The target is the immunoglobulin domain-containing protein oig-4 from Caenorhabditis elegans.

Target sequence: RGGRRGGKGKGKSNLQFAQVAEFSLVQTVLSDNRSAQIITGSHFSQTYRLGYKLLIICKARGDPRPTIKWYKEGAEIQPKASIHYYEKPIENDTIWSKLEVDPATMGDQGVYACVANNPHGVMAKNFKAEYTY

Starting minibinder: DEEEGGRRPFFEVDVKSADPELAERVQREAREIIRRARGKSNEDLEEAVRQINKLFARFERELRRLLQ

Structure prediction before any mutation:
Amino acid sequence: RGGRRGGKGKGKSNLQFAQVAEFSLVQTVLSDNRSAQIITGSHFSQTYRLGYKLLIICKARGDPRPTIKWYKEGAEIQPKASIHYYEKPIENDTIWSKLEVDPATMGDQGVYACVANNPHGVMAKNFKAEYTY
Amino acid sequence: DEEEGGRRPFFEVDVKSADPELAERVQREAREIIRRARGKSNEDLEEAVRQINKLFARFERELRRLLQ
């Protein structure tokens, strides 16, 4: 049973542990707005149907414009025919990146991350991909 | 702190979970990984976030087991 955060009269959702655990790695930069920052991205919980596409998107901003790398379960994602990467620079400081797995199989389930990097900092966002039939 | 905008990058880990004790443990582990990487190269910071990605995978599996 999950513990409490001191919020009384509220915890009806304690029984929903299997739905979504929201994870993010947020770099807080109070005085440096040049660091790589992930400004938008797909929702943490990503469901996909077997045989269809799994799509995860990250958009990062920084000065200089960041690069984005994708990982799964702490490792570089091994190339295979179903995996495609797309990216598009936007303005002079922003990059949009998409990881696409098509067709997605049971083995594509897991926790992914996009990592934005520039000389001033590193930020990452994590995503849980789960299949349905 | 009086560091300018060029100070060492640091990370905050924000873990939300309906199981606060598990979330707190994961947060402590993630912060320790970041602490060890603070003040190091971006390559070391990138390795730290990779390790955190692996940590989140373990946490997700652990949460699933608790709900069975």

All the structures and outcomes here are a model's predictions, and none has been checked by experiment.

Problem. The starting binder is our first baseline. Its V13, on strand 2, rests against target L25. Rate V13I as positive, negative or null for predicted affinity.

Solution. Null, most likely, so the baseline stands. The slightly larger isoleucine only grazes target F23 and S24, and the strand loses backbone hydrogen bonds to target V26 and E22 while gaining one to Q27.

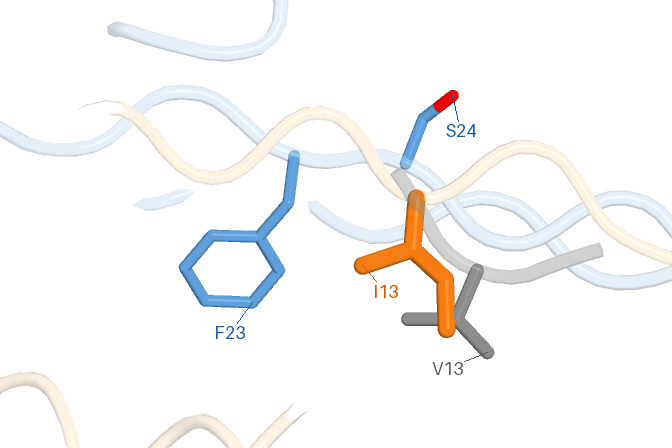
V13I, with the old side chain in gray, the new one in orange, and target F23 and S24 in blue. Only one of the repeated predictions is pictured each time, with dashes for its possible hydrogen bonds; a bond that most other predictions lack is treated as absent in the text.

Problem. Binder P9, also on strand 2, just brushes target Q27. Determine whether the P9F mutant retains, exceeds or falls short of the baseline's predicted binding.

Solution. It is expected to retain it, and is set aside. Phenylalanine finds a hydrophobic partner in target V29, but the strand loses its backbone bond to target E22, perhaps cancelling the benefit.

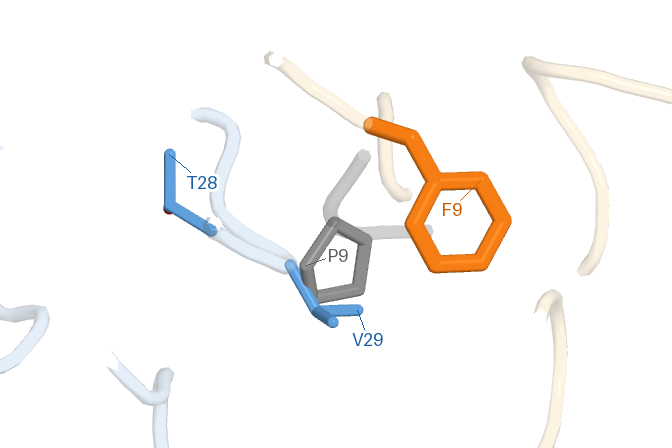
P9F beside target T28 and V29.

Problem. On helix 2, binder R50 lies against target Y71 and hydrogen-bonds to the backbone of G74. Binder N53 bonds to target N126 and the backbone of E73, G74, V111 and Y112. True or false: R50V+N53H would cost some binding.

Solution. False; it is predicted to gain binding and becomes the baseline. Valine keeps the contact with target Y71. Histidine makes fewer backbone bonds but spreads onto target Y71 and K72. Snugger packing may explain the gain, though neither change can be credited alone.

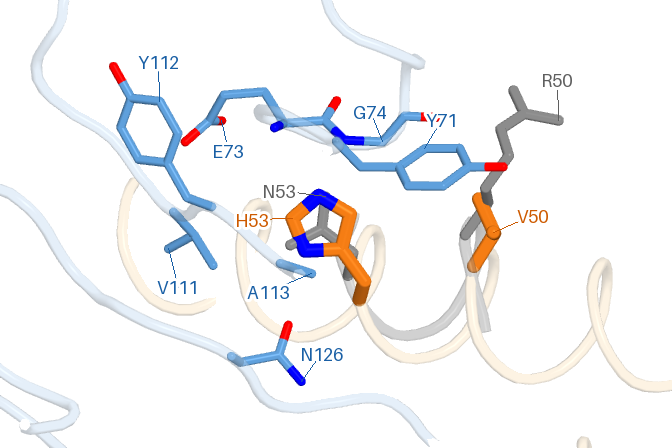
R50V+N53H among target Y71, E73, G74, V111, Y112 and N126.

Problem. On helix 2, binder V49 sits against target V115, V122 and A124, while binder R64 skims target Q109. Is V49L+R64N positive, negative or null for predicted affinity?

Solution. Null, most likely, and neither change is kept. Leucine trades target V115 for V26 and M123, apparently an even exchange of hydrophobic contacts, and the asparagine finds no lasting partner.

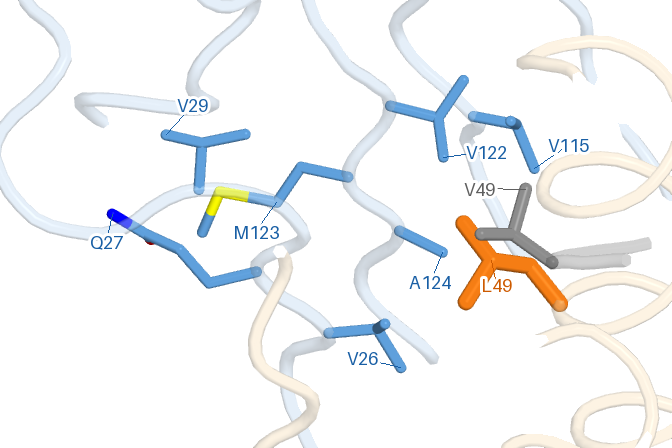
V49L near target V26, V115, V122, M123 and A124.

Problem. Binder P9 now grazes target T28 and V29, and binder E12, on the same strand, pairs with the backbone of target V26. Binder V49 meets target V115, V122 and A124, and binder H53 nestles against target Y71 to G74 and V111 to A113. Does P9W+E12R+V49F+H53N retain, exceed or fall short of the baseline's predicted binding?

Solution. It slightly exceeds it in the model, and all four changes enter the baseline. Phenylalanine covers target Q27, V122, M123 and A124, and the restored asparagine recovers its bonds to the target's V111 and Y112 backbone. The tryptophan and arginine hardly touch the target, so the helix changes seem the likelier cause, although none is isolated.

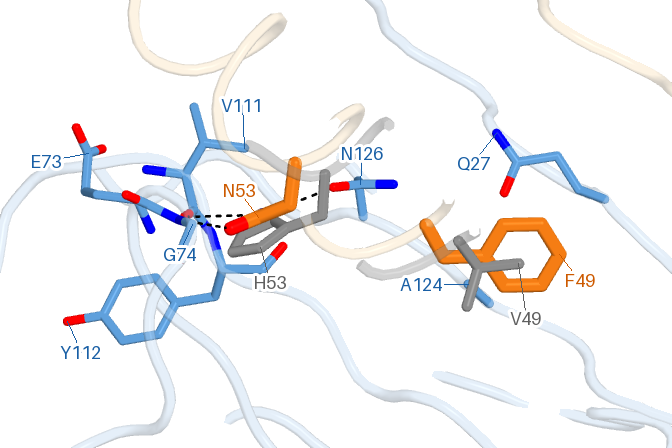
V49F+H53N with target Q27, E73, G74, V111, Y112 and A124.

Problem. Binder F11, on strand 2, brushes target V26, and binder I34, on helix 1, meets target Q27. On helix 2, Q51 has no steady partner, while E60 touches target V111 and forms a salt bridge with K128, near the like-charged E130. True or false: F11E+I34L+Q51E+E60L would weaken binding.

Solution. False; predicted binding is retained, and the baseline stays. Binder L60 still leans on target K128, and the other new residues make little or no contact. Relief from charge repulsion may offset the lost salt bridge.

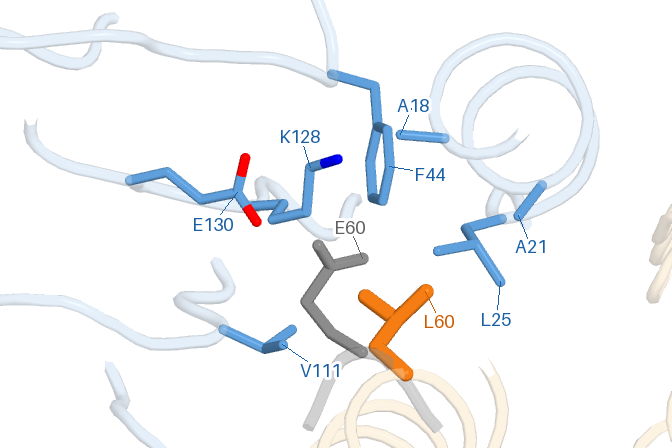
E60L near target V111, K128 and E130.

Problem. Binder D14, on strand 2, pairs with the backbone of target S24. The binder's loop residue S17 skims target A21, its helix 2 residue I52 touches target L25, and its E60 bridges to target K128. Rate D14E+S17A+I52V+E60D for predicted affinity.

Solution. Null, most likely, so nothing carries forward. Valine loses hold of the target and alanine only grazes it. Both swapped acids keep their bonds, plausibly because one works through its backbone and the other keeps its charge.

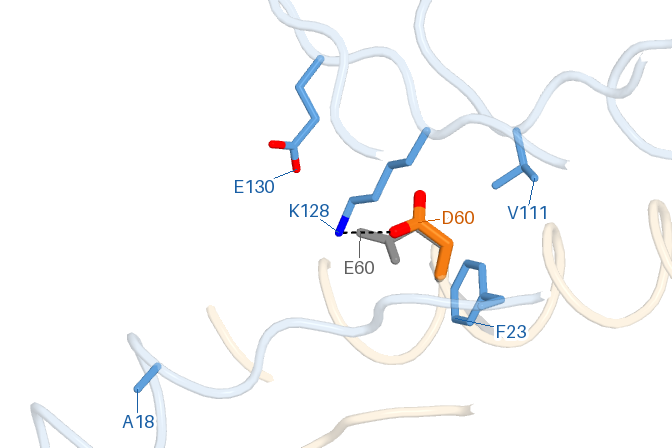
E60D with target F23, V111, K128 and E130.

Problem. Binder W9 and F11 lightly touch target T28 and V26, respectively. Binder D14 pairs with target S24, and binder F49 covers target Q27 and V122 to A124. Determine how W9F+F11L+D14E+F49A compares with the baseline.

Solution. It retains the modelled binding and is not adopted. Alanine meets target V26 and V115, and the glutamate loses the S24 pairing. The new phenylalanine rests on target T28 and the leucine pairs with the backbone of Q27, which may make up for those losses.

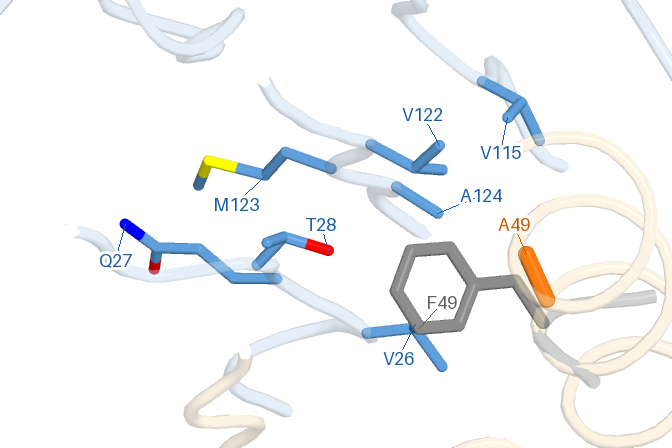
F49A near target V26, Q27, V115 and V122 to A124.

Problem. Binder E60 contacts target V111 and K128, and binder L63, a turn further along helix 2, just reaches target A18. True or false: E60L+L63H would cost some binding.

Solution. True, binding is predicted to drop, and the mutant is discarded. Histidine bonds to the backbone of target A18 and touches A21, but the salt bridge goes, and binder V15 and F59 both leave target F23. Since E60L is tolerated in another combination, suspicion falls on L63H or on the pairing.

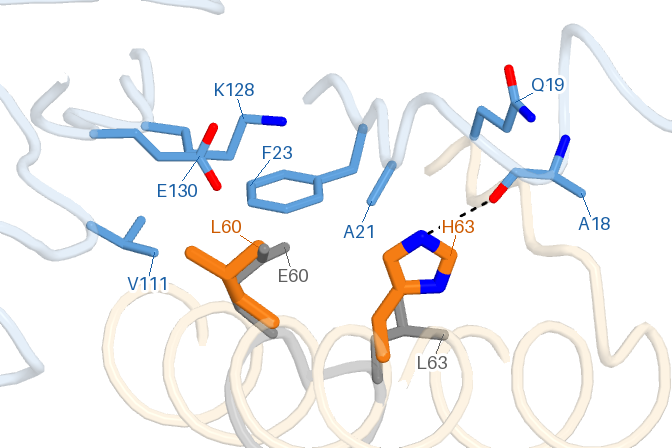
E60L+L63H beside target A18, A21, F23, V111 and K128.

Problem. Along binder helix 2, L45 touches target V122, F49 covers target Q27 and V122 to A124, E60 bridges to target K128, and L67 meets target A18. Rate L45Y+F49S+E60W+L67Y as positive, negative or null for predicted affinity.

Solution. Null, most likely, leaving the baseline in place. Binder Y45 adds target L25, serine meets target F23 and V115, tryptophan reaches target L15, and binder Y67 hydrogen-bonds to target Q16. The whole binder shifts, so the new aromatic contacts may simply replace old ones.

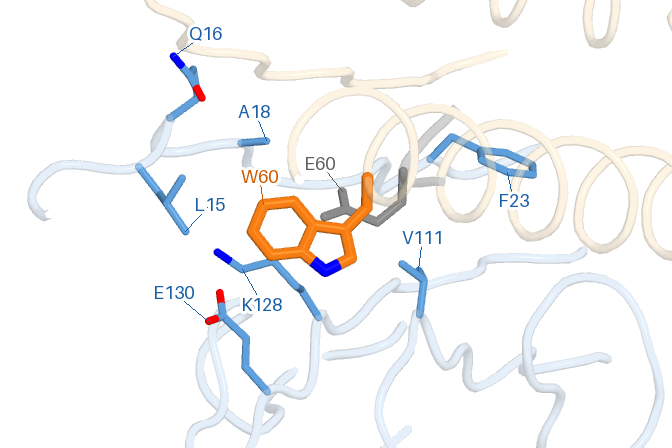
E60W with target L15, V111, K128 and E130.

Problem. On strand 2, binder F10 grazes target Q27 and T28, and binder K16 pairs with the backbone of target E22. On helix 2, D44 has no steady partner and K54 touches target G74. Does F10R+K16R+D44E+K54R retain, exceed or fall short of the baseline's predicted binding?

Solution. It is computed to retain it, and is set aside. In order, the arginines touch target L30, form a salt bridge with E22 and bond to the backbone of G74, while the glutamate stays free. Exposed polar contacts compete with water, which may be why they add so little.

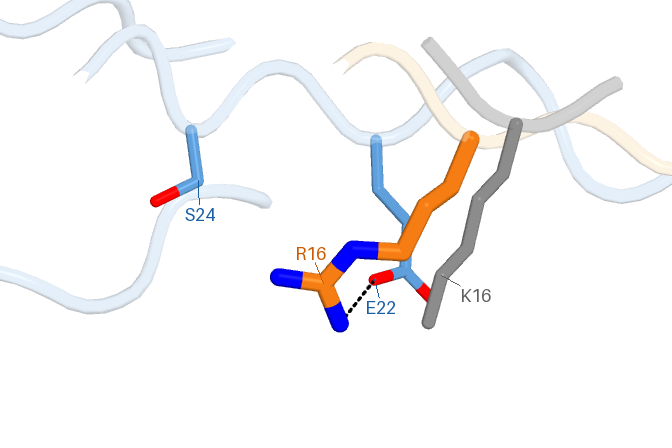
K16R beside target E22 and S24.

Problem. Binder F10 skims target Q27 and T28, and binder D14 pairs with target S24. On helix 2, F59 lies against target F23 and E60 bridges to target K128. True or false: F10T+D14E+F59G+E60D would weaken binding.

Solution. False; binding is expected to hold, and the baseline stays. Glycine gives up target F23, while aspartate keeps the salt bridge. The binder shifts, with its T10 pairing with the target backbone at Q27 and its E14 at E22 and F23, which may compensate.

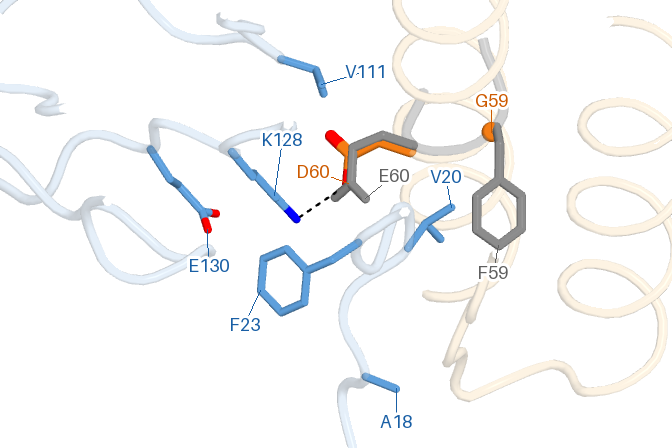
F59G+E60D near target V20, F23 and K128.

Problem. Binder R12 brushes target S24 to Q27, and binder K16 pairs with target E22. Binder F49 covers target Q27 and V122 to A124, and binder K54 touches target G74. Rate R12E+K16R+F49A+K54R for predicted affinity.

Solution. Null, most likely, so none is kept. Alanine reaches only target V115, but the glutamate restores backbone pairing with target V26. Binder R16 keeps its pairing and R54 bonds to target G74. The added hydrogen bonds may balance the lost packing.

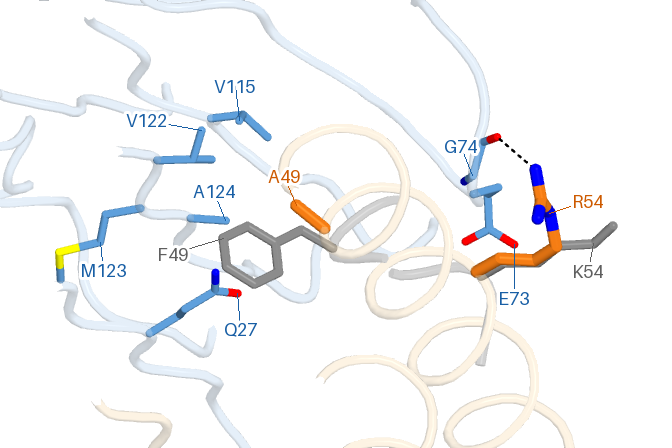
F49A+K54R with target G74, V115 and V122 to A124.

Problem. Binder K16 lies against target E22 and pairs with its backbone. Determine whether K16R alone retains, exceeds or falls short of the baseline's predicted binding.

Solution. It retains it in the model, and lysine stays. Arginine makes the same contacts, probably because backbone pairing works equally well with either long, basic side chain.

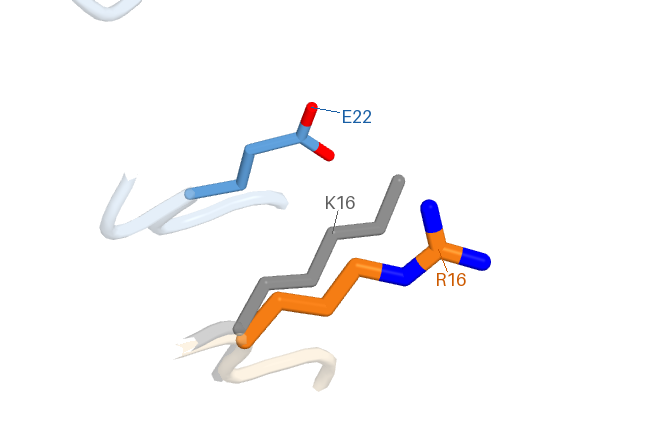
K16R next to target E22.

Problem. Binder F49 spans target Q27, V122, M123 and A124. True or false: F49L would cost some binding.

Solution. False; it is predicted to gain slightly and becomes the baseline. Leucine lets go of the target's polar Q27 and keeps the nonpolar V122, M123 and A124. It may fit this patch a little better than a rigid ring, though the contacts alone do not settle why.

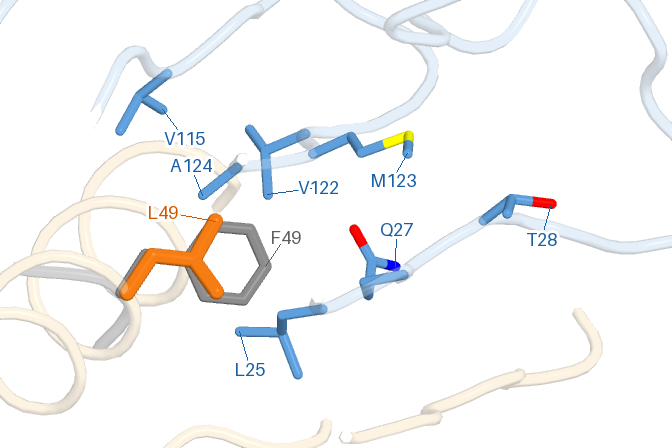
F49L beside target Q27, V122, M123 and A124.

This mutant is the best design overall. It differs from the start by P9W+E12R+V49L+R50V and is predicted to bind far better, with a confidently modelled interface.

Final sequence: DEEEGGRRWFFRVDVKSADPELAERVQREAREIIRRARGKSNEDLEEALVQINKLFARFERELRRLLQ

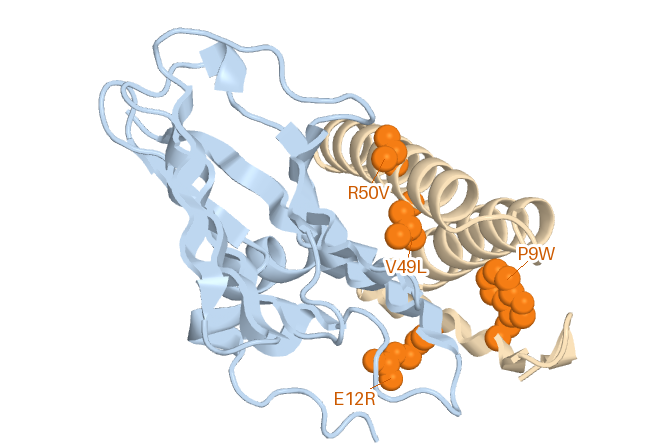
The final complex, with the target in pale blue, the binder in pale orange and side chains that differ from the start as orange spheres.

What, then, does oig-4 want from a binder? The predictions favor a strand that pairs with the backbone of target S24 through position 14, flanked by valines on target L25 and F23. Helix 2 carries most of the rest. Leucine at 49 is modestly preferred to phenylalanine against target V122 to A124, valine suits 50 against target Y71, and phenylalanine at 56 meets target F23. Asparagines at 42 and 53 hydrogen-bond to the target backbone, while binder E46 and R61 form salt bridges with target K69 and E73, though of these polar residues only 53 is ever varied.

Position 60 accepts acidic and hydrophobic side chains in several combinations, but E60L+L63H is best avoided. The predictions also give little reason to add arginines at 10, 16 or 54, or bulky aromatics at 45, 60 or 67, merely to collect more contacts.